A binder for this site had to satisfy two kinds of chemistry at once. The target, a DUF493 domain-containing protein from an unclassified Bacteroidota organism, presented helices and loops on which aromatic and aliphatic side chains lay beside acidic ones. Greasy surfaces favor burial, whereas carboxylates are costly to take out of water unless they find a polar partner.

Target sequence: MESKSLDYNNLLFHLVKDFSWPNEYMFKFIVPFDVSSLNELKALFHSKAKVSHRESKNGKYISLTALQIMENPDEVIEIYLKAEKIKDIIAL

Starting nanobody: QVQLVESGGGLVQAGGSLRLSCAASGRTSSVYSYGWFRQAPGKERDIVAAILTRTGVTYYADSVKGRFTISRDNAKNTVYLQMNSLKPEDTAVYYCNALYTDGLKKRSAQSWGQGTQVTVSS

Backbone model:
């Protein structure tokens, strides 16, 4: 059961409680399978980030994983806020 | 490196309101999160609300959503907790918390205030 937008209330709690900073944080997103959406999503990450993606079984979606060093929870939240602007994105 | 002083606690009737203040001093530019926690007698300290300093994103515990509001006044280096529609179960010592980055980039650090008592009578 996936949401179109992230519950920042719960996320912030976990980022503060369960992590130490700086941290190599793992982002997971699903976008529609099109070049524009994938490029917008990739542009959110630093050039040194470890980014990979896979097409869904039915070819309708792309699953992207990004590993990036984040200095604090505020920077993580900023990435999610920017990602929300991408049409039909799902944050995992 | 960051000092916190709470004020604004007291005795209030159920349904009433209080505003808590937390004055921050020291290396406040390195703080990335301010929070309010509370501890009732015989219970563990629980998070109530938090605010990120750059994005302004807030957190609220389910038990206080819609009744409590966290906010900041950057000019005064002060964090507030506006508590409305208070209930007897809100009775606790309330603590201000700051999370900040060590200047040497070693890891996150935190500071706590001494706490302020809030008592809600029926």
């Amino acid at each position: 059961m996936e949401s179109k937008s992230l519950d920042y209330n719960n996320l912030l709690f976990h980022l503060v409680k369960d992590f130490s900073w700086p941290n190599e944080y793992m982002f997971k997103f699903i976008v529609p399978f099109d070049v524009s959406s994938l490029n917008e999503l990739k542009a959110l990450f630093h050039s040194k980030a470890k980014v990979s993606h896979r097409e869904s079984k039915n070819g309708k979606y792309i699953s992207l994983t990004a590993l990036q060093i984040m200095e604090n929870p505020d920077e993580v939240i900023e990435i999610y806020l920017k990602a929300e602007k991408i049409k039909d994105i799902i944050a995992l | 490196q960051v000092q916190l002083v709470e004020s604004g606690g007291g005795l209030v009737q159920a349904g009433g309101s209080l505003r808590l203040s937390c004055a921050a001093s020291g290396r406040t530019s390195s703080v990335y999160s301010y929070g309010w926690f509370r501890q009732a007698p015989g219970k563990e300290r629980d998070i109530v609300a938090a605010i990120l300093t750059r994005t302004g994103v807030t957190y609220y515990a389910d038990s206080v959503k819609g009744r409590f509001t966290i906010s900041r006044d950057n000019a005064k280096n002060t964090v507030y907790l506006q508590m409305n529609s208070l209930k007897p179960e809100d009775t606790a010592v309330y603590y201000c918390n700051a999370l900040y980055t060590d200047g040497l980039k070693k890891r996150s650090a935190q500071s706590w205030g001494q706490g302020t008592q809030v008592t809600v009578s029926s």

Residues are numbered sequentially along each chain, without an antibody numbering scheme. Every structure and binding effect described here came from a prediction model and is at best an informed guess, since nothing was measured. Each variant was made from the running best and compared with it, and all substitutions refer to the binder.

The first variant was Y32I, in CDR1, where the tyrosine had rested against the target's N72 and P73. It was predicted to be harmful and was set aside. The model could not place it on the target with confidence, so its contacts were unknown. Aromatic rings often stack well on proline, and a branched isoleucine may have been a poor stand-in.

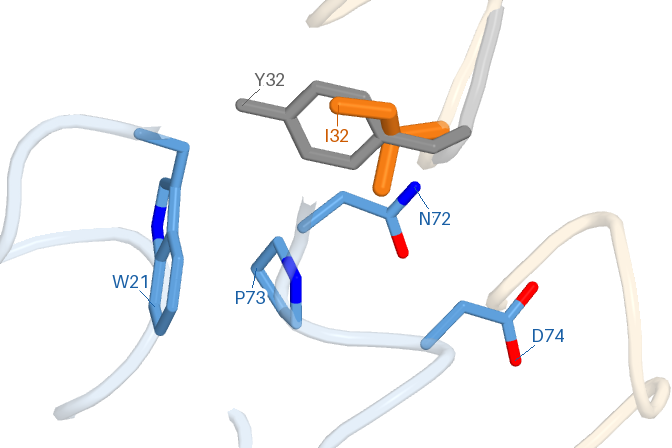
Y32I overlaid on the earlier design's pose near the target's W21, N72, P73 and D74, with the old side chain gray, the new one orange and target residues blue. These views use one predicted model apiece and draw its polar contacts as dashes; only those that persist from model to model count as bonds in the text.

S108D altered a CDR3 serine whose backbone was hydrogen-bonded to the backbone of the target's W21. This variant underperformed in silico, and no reliable pose emerged. Aspartate has the same backbone groups as serine, so the trouble presumably lay in fitting a larger, charged side chain where the chains ran close together.

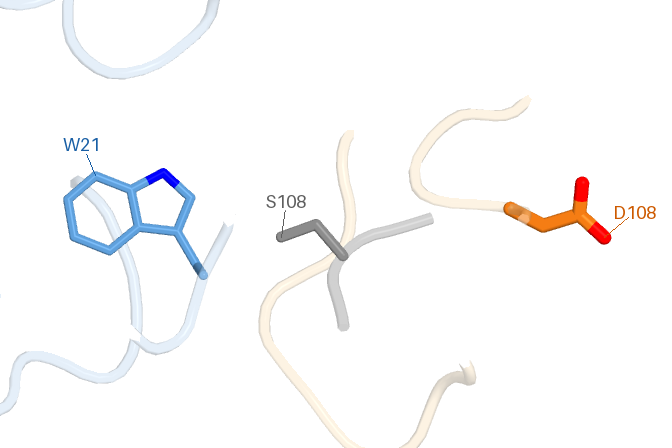
S108D overlaid on the earlier design's pose beside the target's W21.

G56R replaced a CDR2 glycine that had no steady contact with the target. It was predicted to boost binding greatly and became the running best. The arginine made no steady contact either, so the contacts did not explain the gain. A less flexible loop or longer-range attraction to the nearby acidic residues of the target were possibilities only.

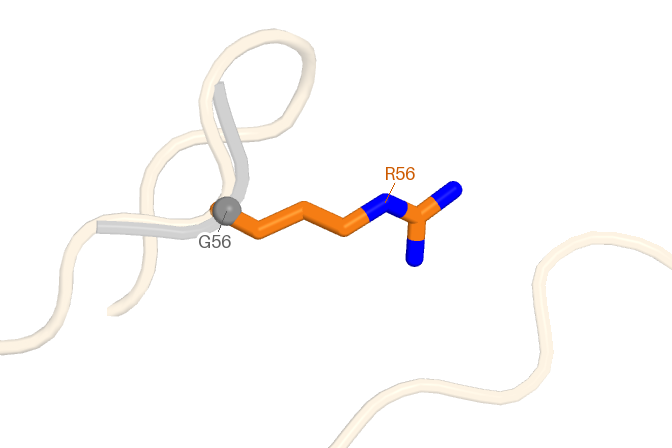
G56R, with no target residue close enough to be drawn.

Next came S33A/T101S/D102E. S33 in CDR1 and D102 in CDR3 had no lasting target contacts, while T101 in CDR3 just grazed the target's E71. The combination was predicted to be helpful and was carried forward. A33 and E102 also stayed clear of the target, S101 brushed its N72, and the binder's unchanged K106 gained a salt bridge to its E71. A small rearrangement of CDR3 may have allowed that pairing, but no single substitution could be credited.

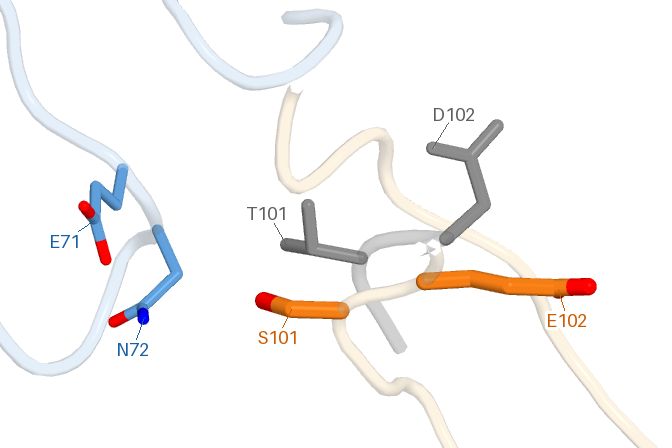
T101S and D102E near the target's E71 and N72.

Y32H put a smaller, more polar ring in place of the tyrosine lying on the target's N72 and P73. It was expected to hurt badly and was dropped. Its position on the target was uncertain. Together with the isoleucine result, this suggested that the spot called for tyrosine's broad face, which neither replacement supplied.

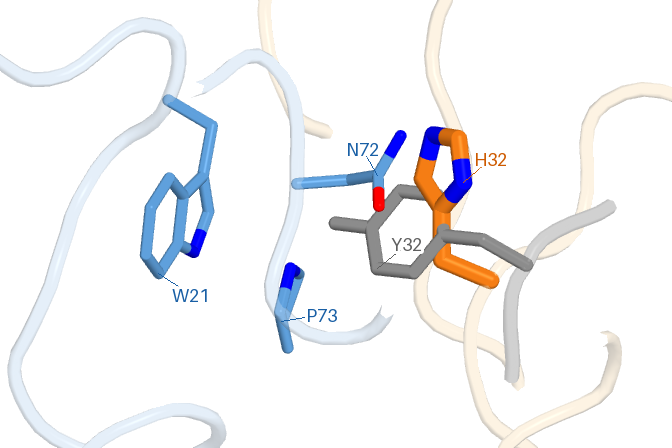
Y32H with the target's W21, N72 and P73.

V57F enlarged a CDR2 valine that packed against the target's I77. The variant underperformed by a wide margin in silico and was not kept. Phenylalanine reached the target's Y8, I77 and L81, and the binder's S108 gained a hydrogen bond to the backbone of the target's W21. However, the binder's T55 lost touch with the target's L81, and the K106 salt bridge disappeared. The ring may have won its contacts by unsettling the surrounding fit.

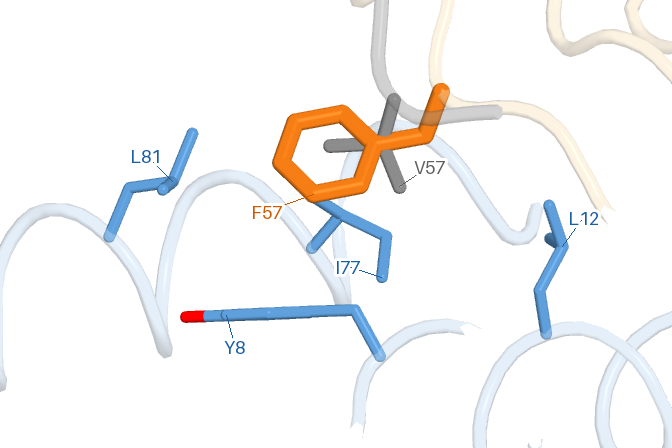
V57F among the target's Y8, L12, I77 and L81.

T55H changed a CDR2 threonine that hydrogen-bonded to the target's D74 through both backbone and side chain, while packing against D74, I77, E78 and L81. It was predicted to diminish binding sharply, leaving the running best as it was. No dependable pose was found. Threonine offers a hydroxyl and a methyl group in very little space, which suits a boundary between acidic and greasy residues, and histidine probably could not fit the same way.

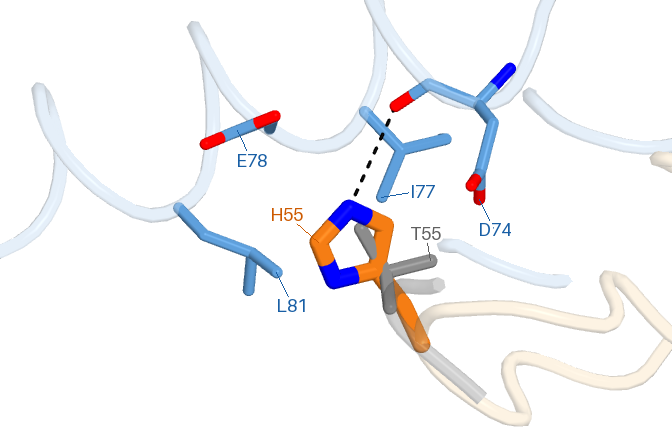
T55H with the target's D74, I77, E78 and L81.

L52D introduced an acid into CDR2, where leucine had nestled against the target's L12, D74 and I77. This was predicted to be very harmful and was discarded. The model settled on no clear binding arrangement. In the earlier pose, aspartate would have removed hydrophobic packing and put a negative charge near the target's D74, either of which could have been costly.

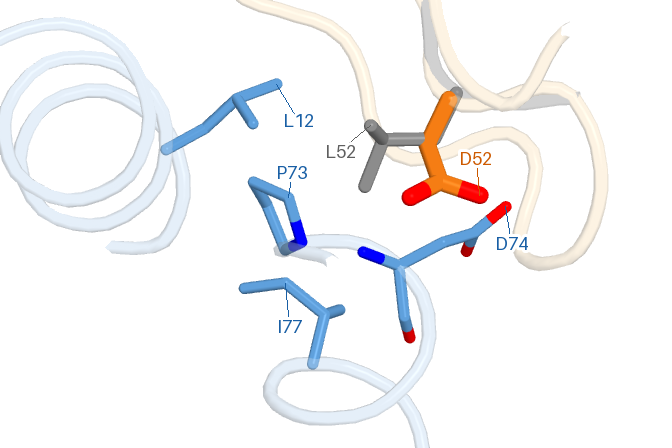
L52D overlaid on the earlier design's pose by the target's L12, P73, D74 and I77.

L52I/Y59M/S108N changed that leucine along with Y59, a CDR2 residue covering the target's N9, L12 and F13, and S108, which lay against the target's W21 and bonded to its backbone. The trio was expected to hurt considerably and was rejected. It could not be positioned reliably. Because separate parts of the interface changed together, the blame could not be assigned.

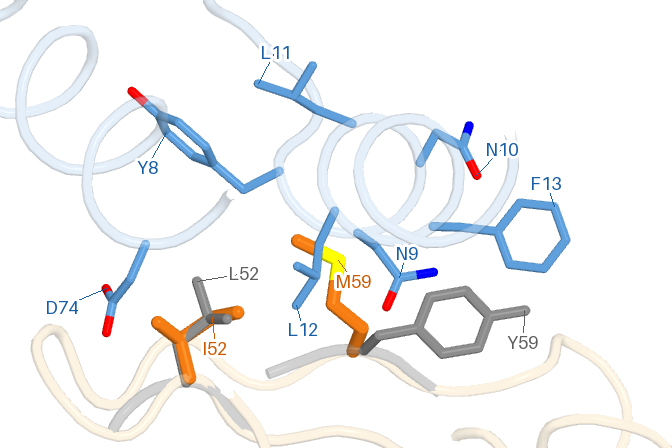
Y59M and L52I overlaid on the earlier design's pose, with target residues including N9, L12, F13 and D74.

R54K exchanged one positive side chain for another in CDR2. The arginine had formed a salt bridge with the target's E78 and a backbone hydrogen bond to its D74. This variant outperformed the running best in silico and took its place. Lysine preserved both interactions and also packed against E78, while the binder's V57 now reached the target's Y8. The slimmer side chain may have let the loop settle more snugly without giving up its charge.

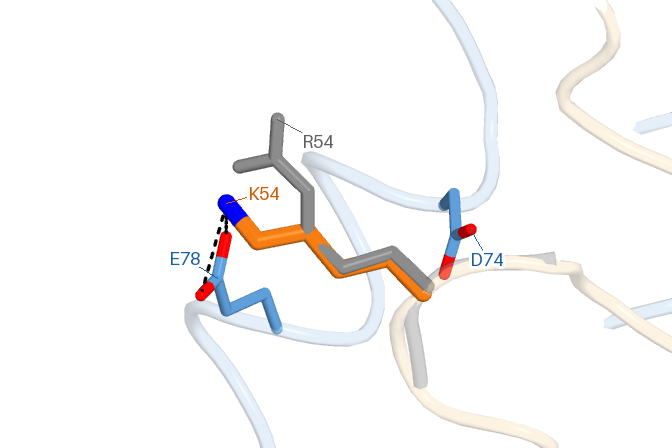
R54K beside the target's D74 and E78.

V57F was then tried in the K54 background, where the valine touched the target's Y8 and I77. It was predicted to diminish binding strongly and was again left behind. The ring added the target's L81, the binder's L52 and K54 gained packing on the target's P73 and D74 respectively, and S108 gained a hydrogen bond to the target's W21. With no contact lost, the contacts offered no explanation. Touching more of the target was evidently no guarantee of a better prediction.

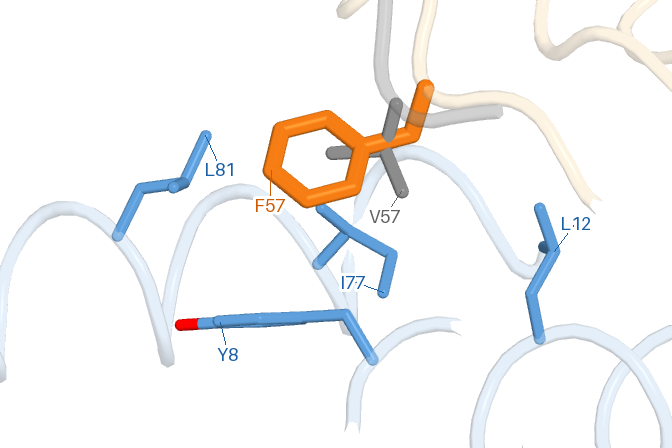
V57F in the K54 background, with the target's Y8, L12, I77 and L81.

V57S/Y59D/L99F altered the same valine, the tyrosine over the target's N9, L12 and F13, and a CDR3 leucine resting on the target's V16. The set was predicted to be highly harmful and went no further. S57 only skimmed the target's L12 and I77, D59 kept L12 and F13 but not N9, and F99 stayed on V16. The binder's Y32, A33 and I47 picked up contacts, but its T55 left the target's I77 and L81, and its Y60 lost a backbone hydrogen bond to the target's N9. Polar residues on a greasy patch were a plausible cause, although F99 could have contributed.

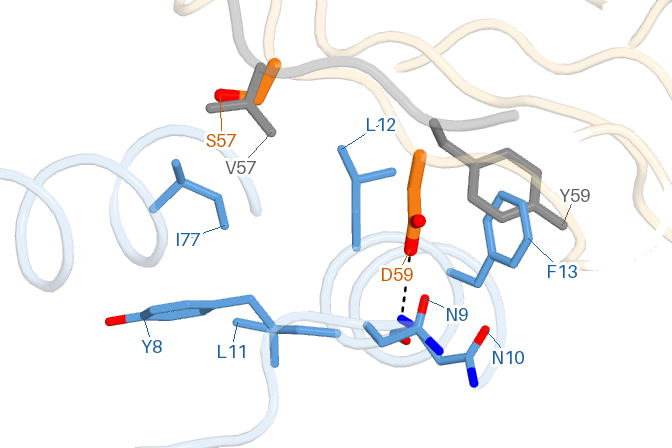
Y59D and V57S with target residues including Y8, N9, L12, F13 and I77.

Y32H was also tested with K54 in place, again replacing the ring on the target's N72 and P73. It underperformed markedly in silico and was not adopted. This time a pose was available, in which histidine kept N72 but lost P73. The binder's L52 and L99 picked up that proline, and its K54 packed on the target's D74, but these gains apparently did not make up for the tyrosine.

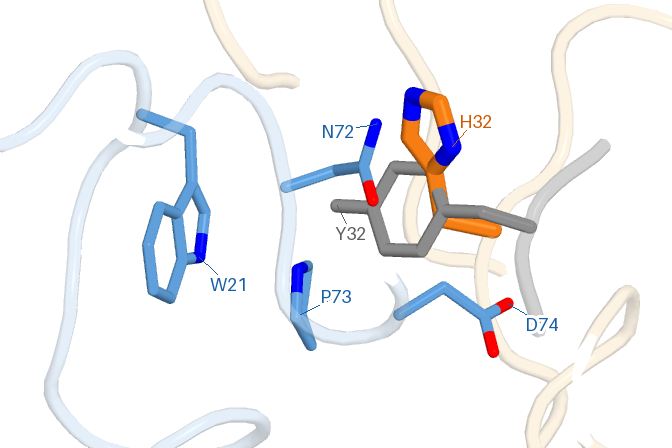
Y32H in the K54 background, with the target's W21, N72, P73 and D74.

K54S shortened and neutralized the lysine that paired with the target's E78 and bonded through its backbone to D74. It was expected to hurt a great deal, so lysine stayed. Serine retained the backbone bond but lost both the salt bridge and the packing on E78. Since arginine and lysine had each reached that glutamate, a long, positive side chain seemed to be what mattered.

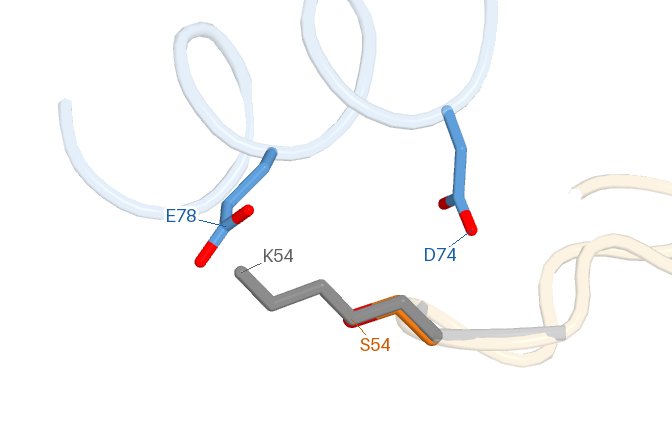
K54S with the target's D74 and E78.

S108I placed a branched hydrophobic residue at the serine whose backbone paired with the target's W21. It was predicted to diminish binding severely and was abandoned. The model gave no trustworthy pose. Charged and greasy replacements had now both fared poorly, suggesting that this position needed serine's small size or its hydroxyl.

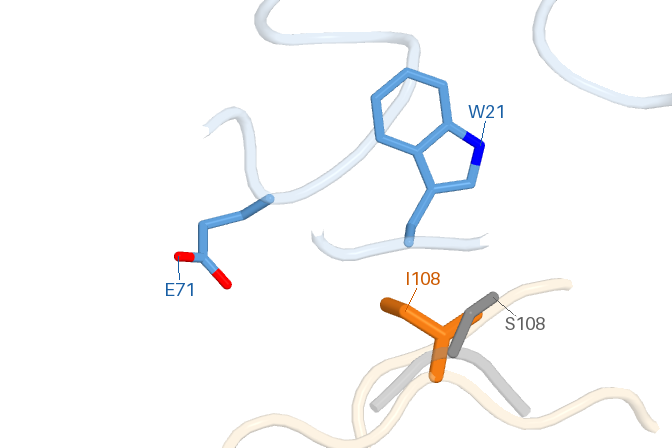
S108I near the target's W21 and E71.

Y32H/V57F/L99G combined changes at the residues touching the target's N72 and P73, its Y8 and I77, and its V16, respectively. The variant was predicted to be harmful and was not retained, though the setback was milder than for Y32H or V57F alone. H32 held both N72 and P73, F57 spread over Y8, L12, I77 and L81, and G99 made no steady contact, with the binder's A50 now meeting V16. Among other shifts, the binder's L52, T53 and T55 lost their contacts with the target's I77, D74 and L81, respectively. Removing the leucine might have given the binder room to reseat, but the effects clearly did not simply add up.

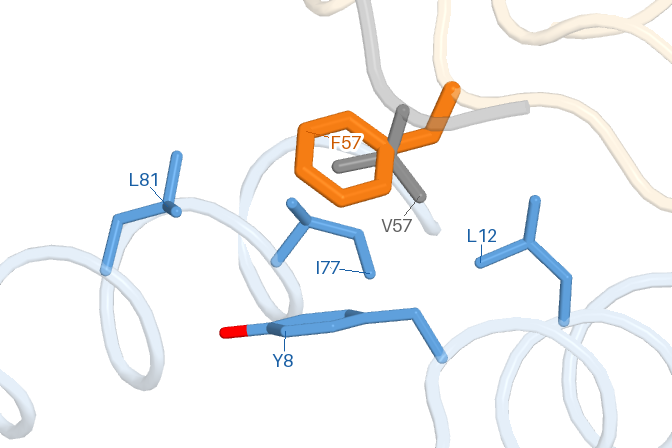
V57F within the triple variant, with the target's Y8, L12, I77 and L81.

T55E/T58P/R107Y involved the threonine bonded to the target's D74 and two more peripheral residues. T58 in CDR2 lightly touched the target's Y8, N9 and L12, and R107 in CDR3 grazed its W21 and P22. This variant underperformed heavily in silico and was dropped, with no convincing pose. Glutamate might have been repelled by the target's D74 and E78, and proline might have distorted the binder's backbone, but neither effect was isolated.

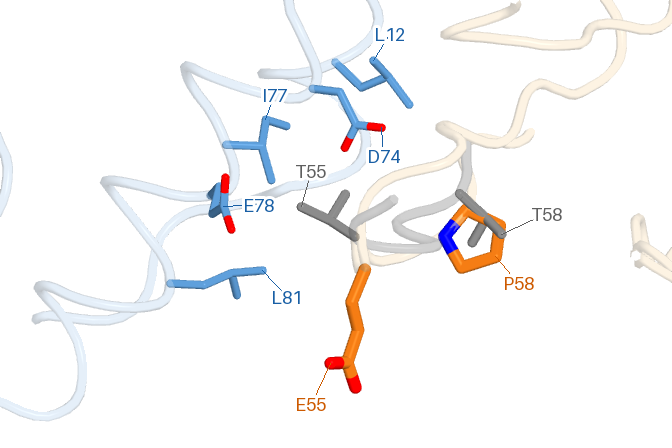
T55E and T58P overlaid on the earlier design's pose, with the target's L12, D74, I77, E78 and L81.

L52I on its own rearranged the side chain that sat against the target's L12, D74 and I77. It was predicted to be very harmful, and leucine remained. The binder could no longer be placed with confidence. Isoleucine is about as large and greasy as leucine but branches closer to the backbone, so shape probably mattered here as well as the hydrophobicity that aspartate had lacked.

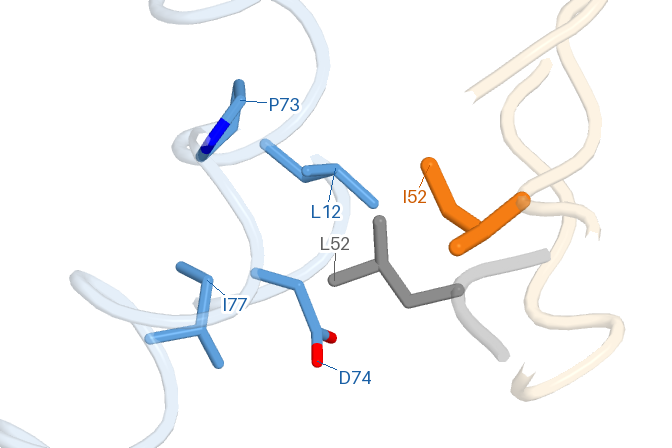
L52I with the target's L12, P73, D74 and I77.

K54G/T58Y/Y59V replaced the lysine paired with the target's E78, the threonine skimming its Y8, N9 and L12, and the tyrosine on its N9, L12 and F13. The combination was expected to hurt greatly and was not kept. Its pose was unresolved. Losing the positive charge fitted the K54S result, although the other substitutions could also have played a part.

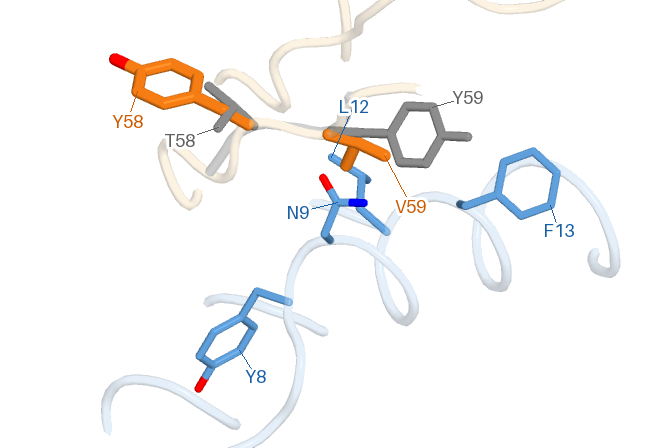
Y59V and T58Y overlaid on the earlier design's pose, with the target's Y8, N9, L12 and F13.

The best design overall was therefore the one carrying S33A/R54K/G56R/T101S/D102E. It had a confidently modelled interface and far outperformed the starting nanobody in silico.

Final sequence: QVQLVESGGGLVQAGGSLRLSCAASGRTSSVYAYGWFRQAPGKERDIVAAILTKTRVTYYADSVKGRFTISRDNAKNTVYLQMNSLKPEDTAVYYCNALYSEGLKKRSAQSWGQGTQVTVSS

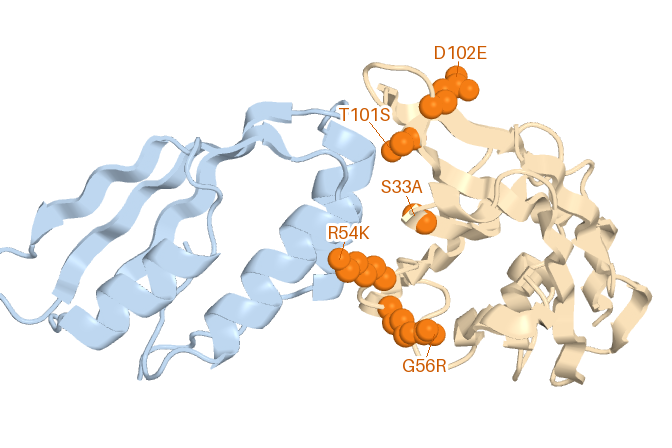
The whole final complex, with the target pale blue, the binder pale orange and the side chains that differ from the start shown as orange spheres.

The predictions favored a binder whose CDR2 matched both characters of the site. On the acidic side, the backbone of binder residues 53 to 55 bonded to the target's D74, a compact threonine at 55 added its hydroxyl, and a positive residue at 54, preferably lysine, paired with the target's E78. On the greasy side, they favored leucine at 52 against the target's L12 and I77, and valine at 57 against its Y8 and I77. Tyrosine at 59 covered the target's N9, L12 and F13, though it was only ever replaced alongside other residues.

Beyond CDR2, the predictions favored tyrosine at 32 on the target's N72 and P73, and serine at 108 for backbone pairing with its W21. The binder's I47, Y60, L99 and K106 completed the modelled interface at the target's F13, N9, V16 and E71. Arginine at 56 was strongly favored despite having no steady contact. The changes to avoid, by these predictions, were an acid or an isoleucine at 52, loss of the charge at 54, a smaller residue at 32, and extra bulk at 55, 57 or 108, even where it reached more of the target.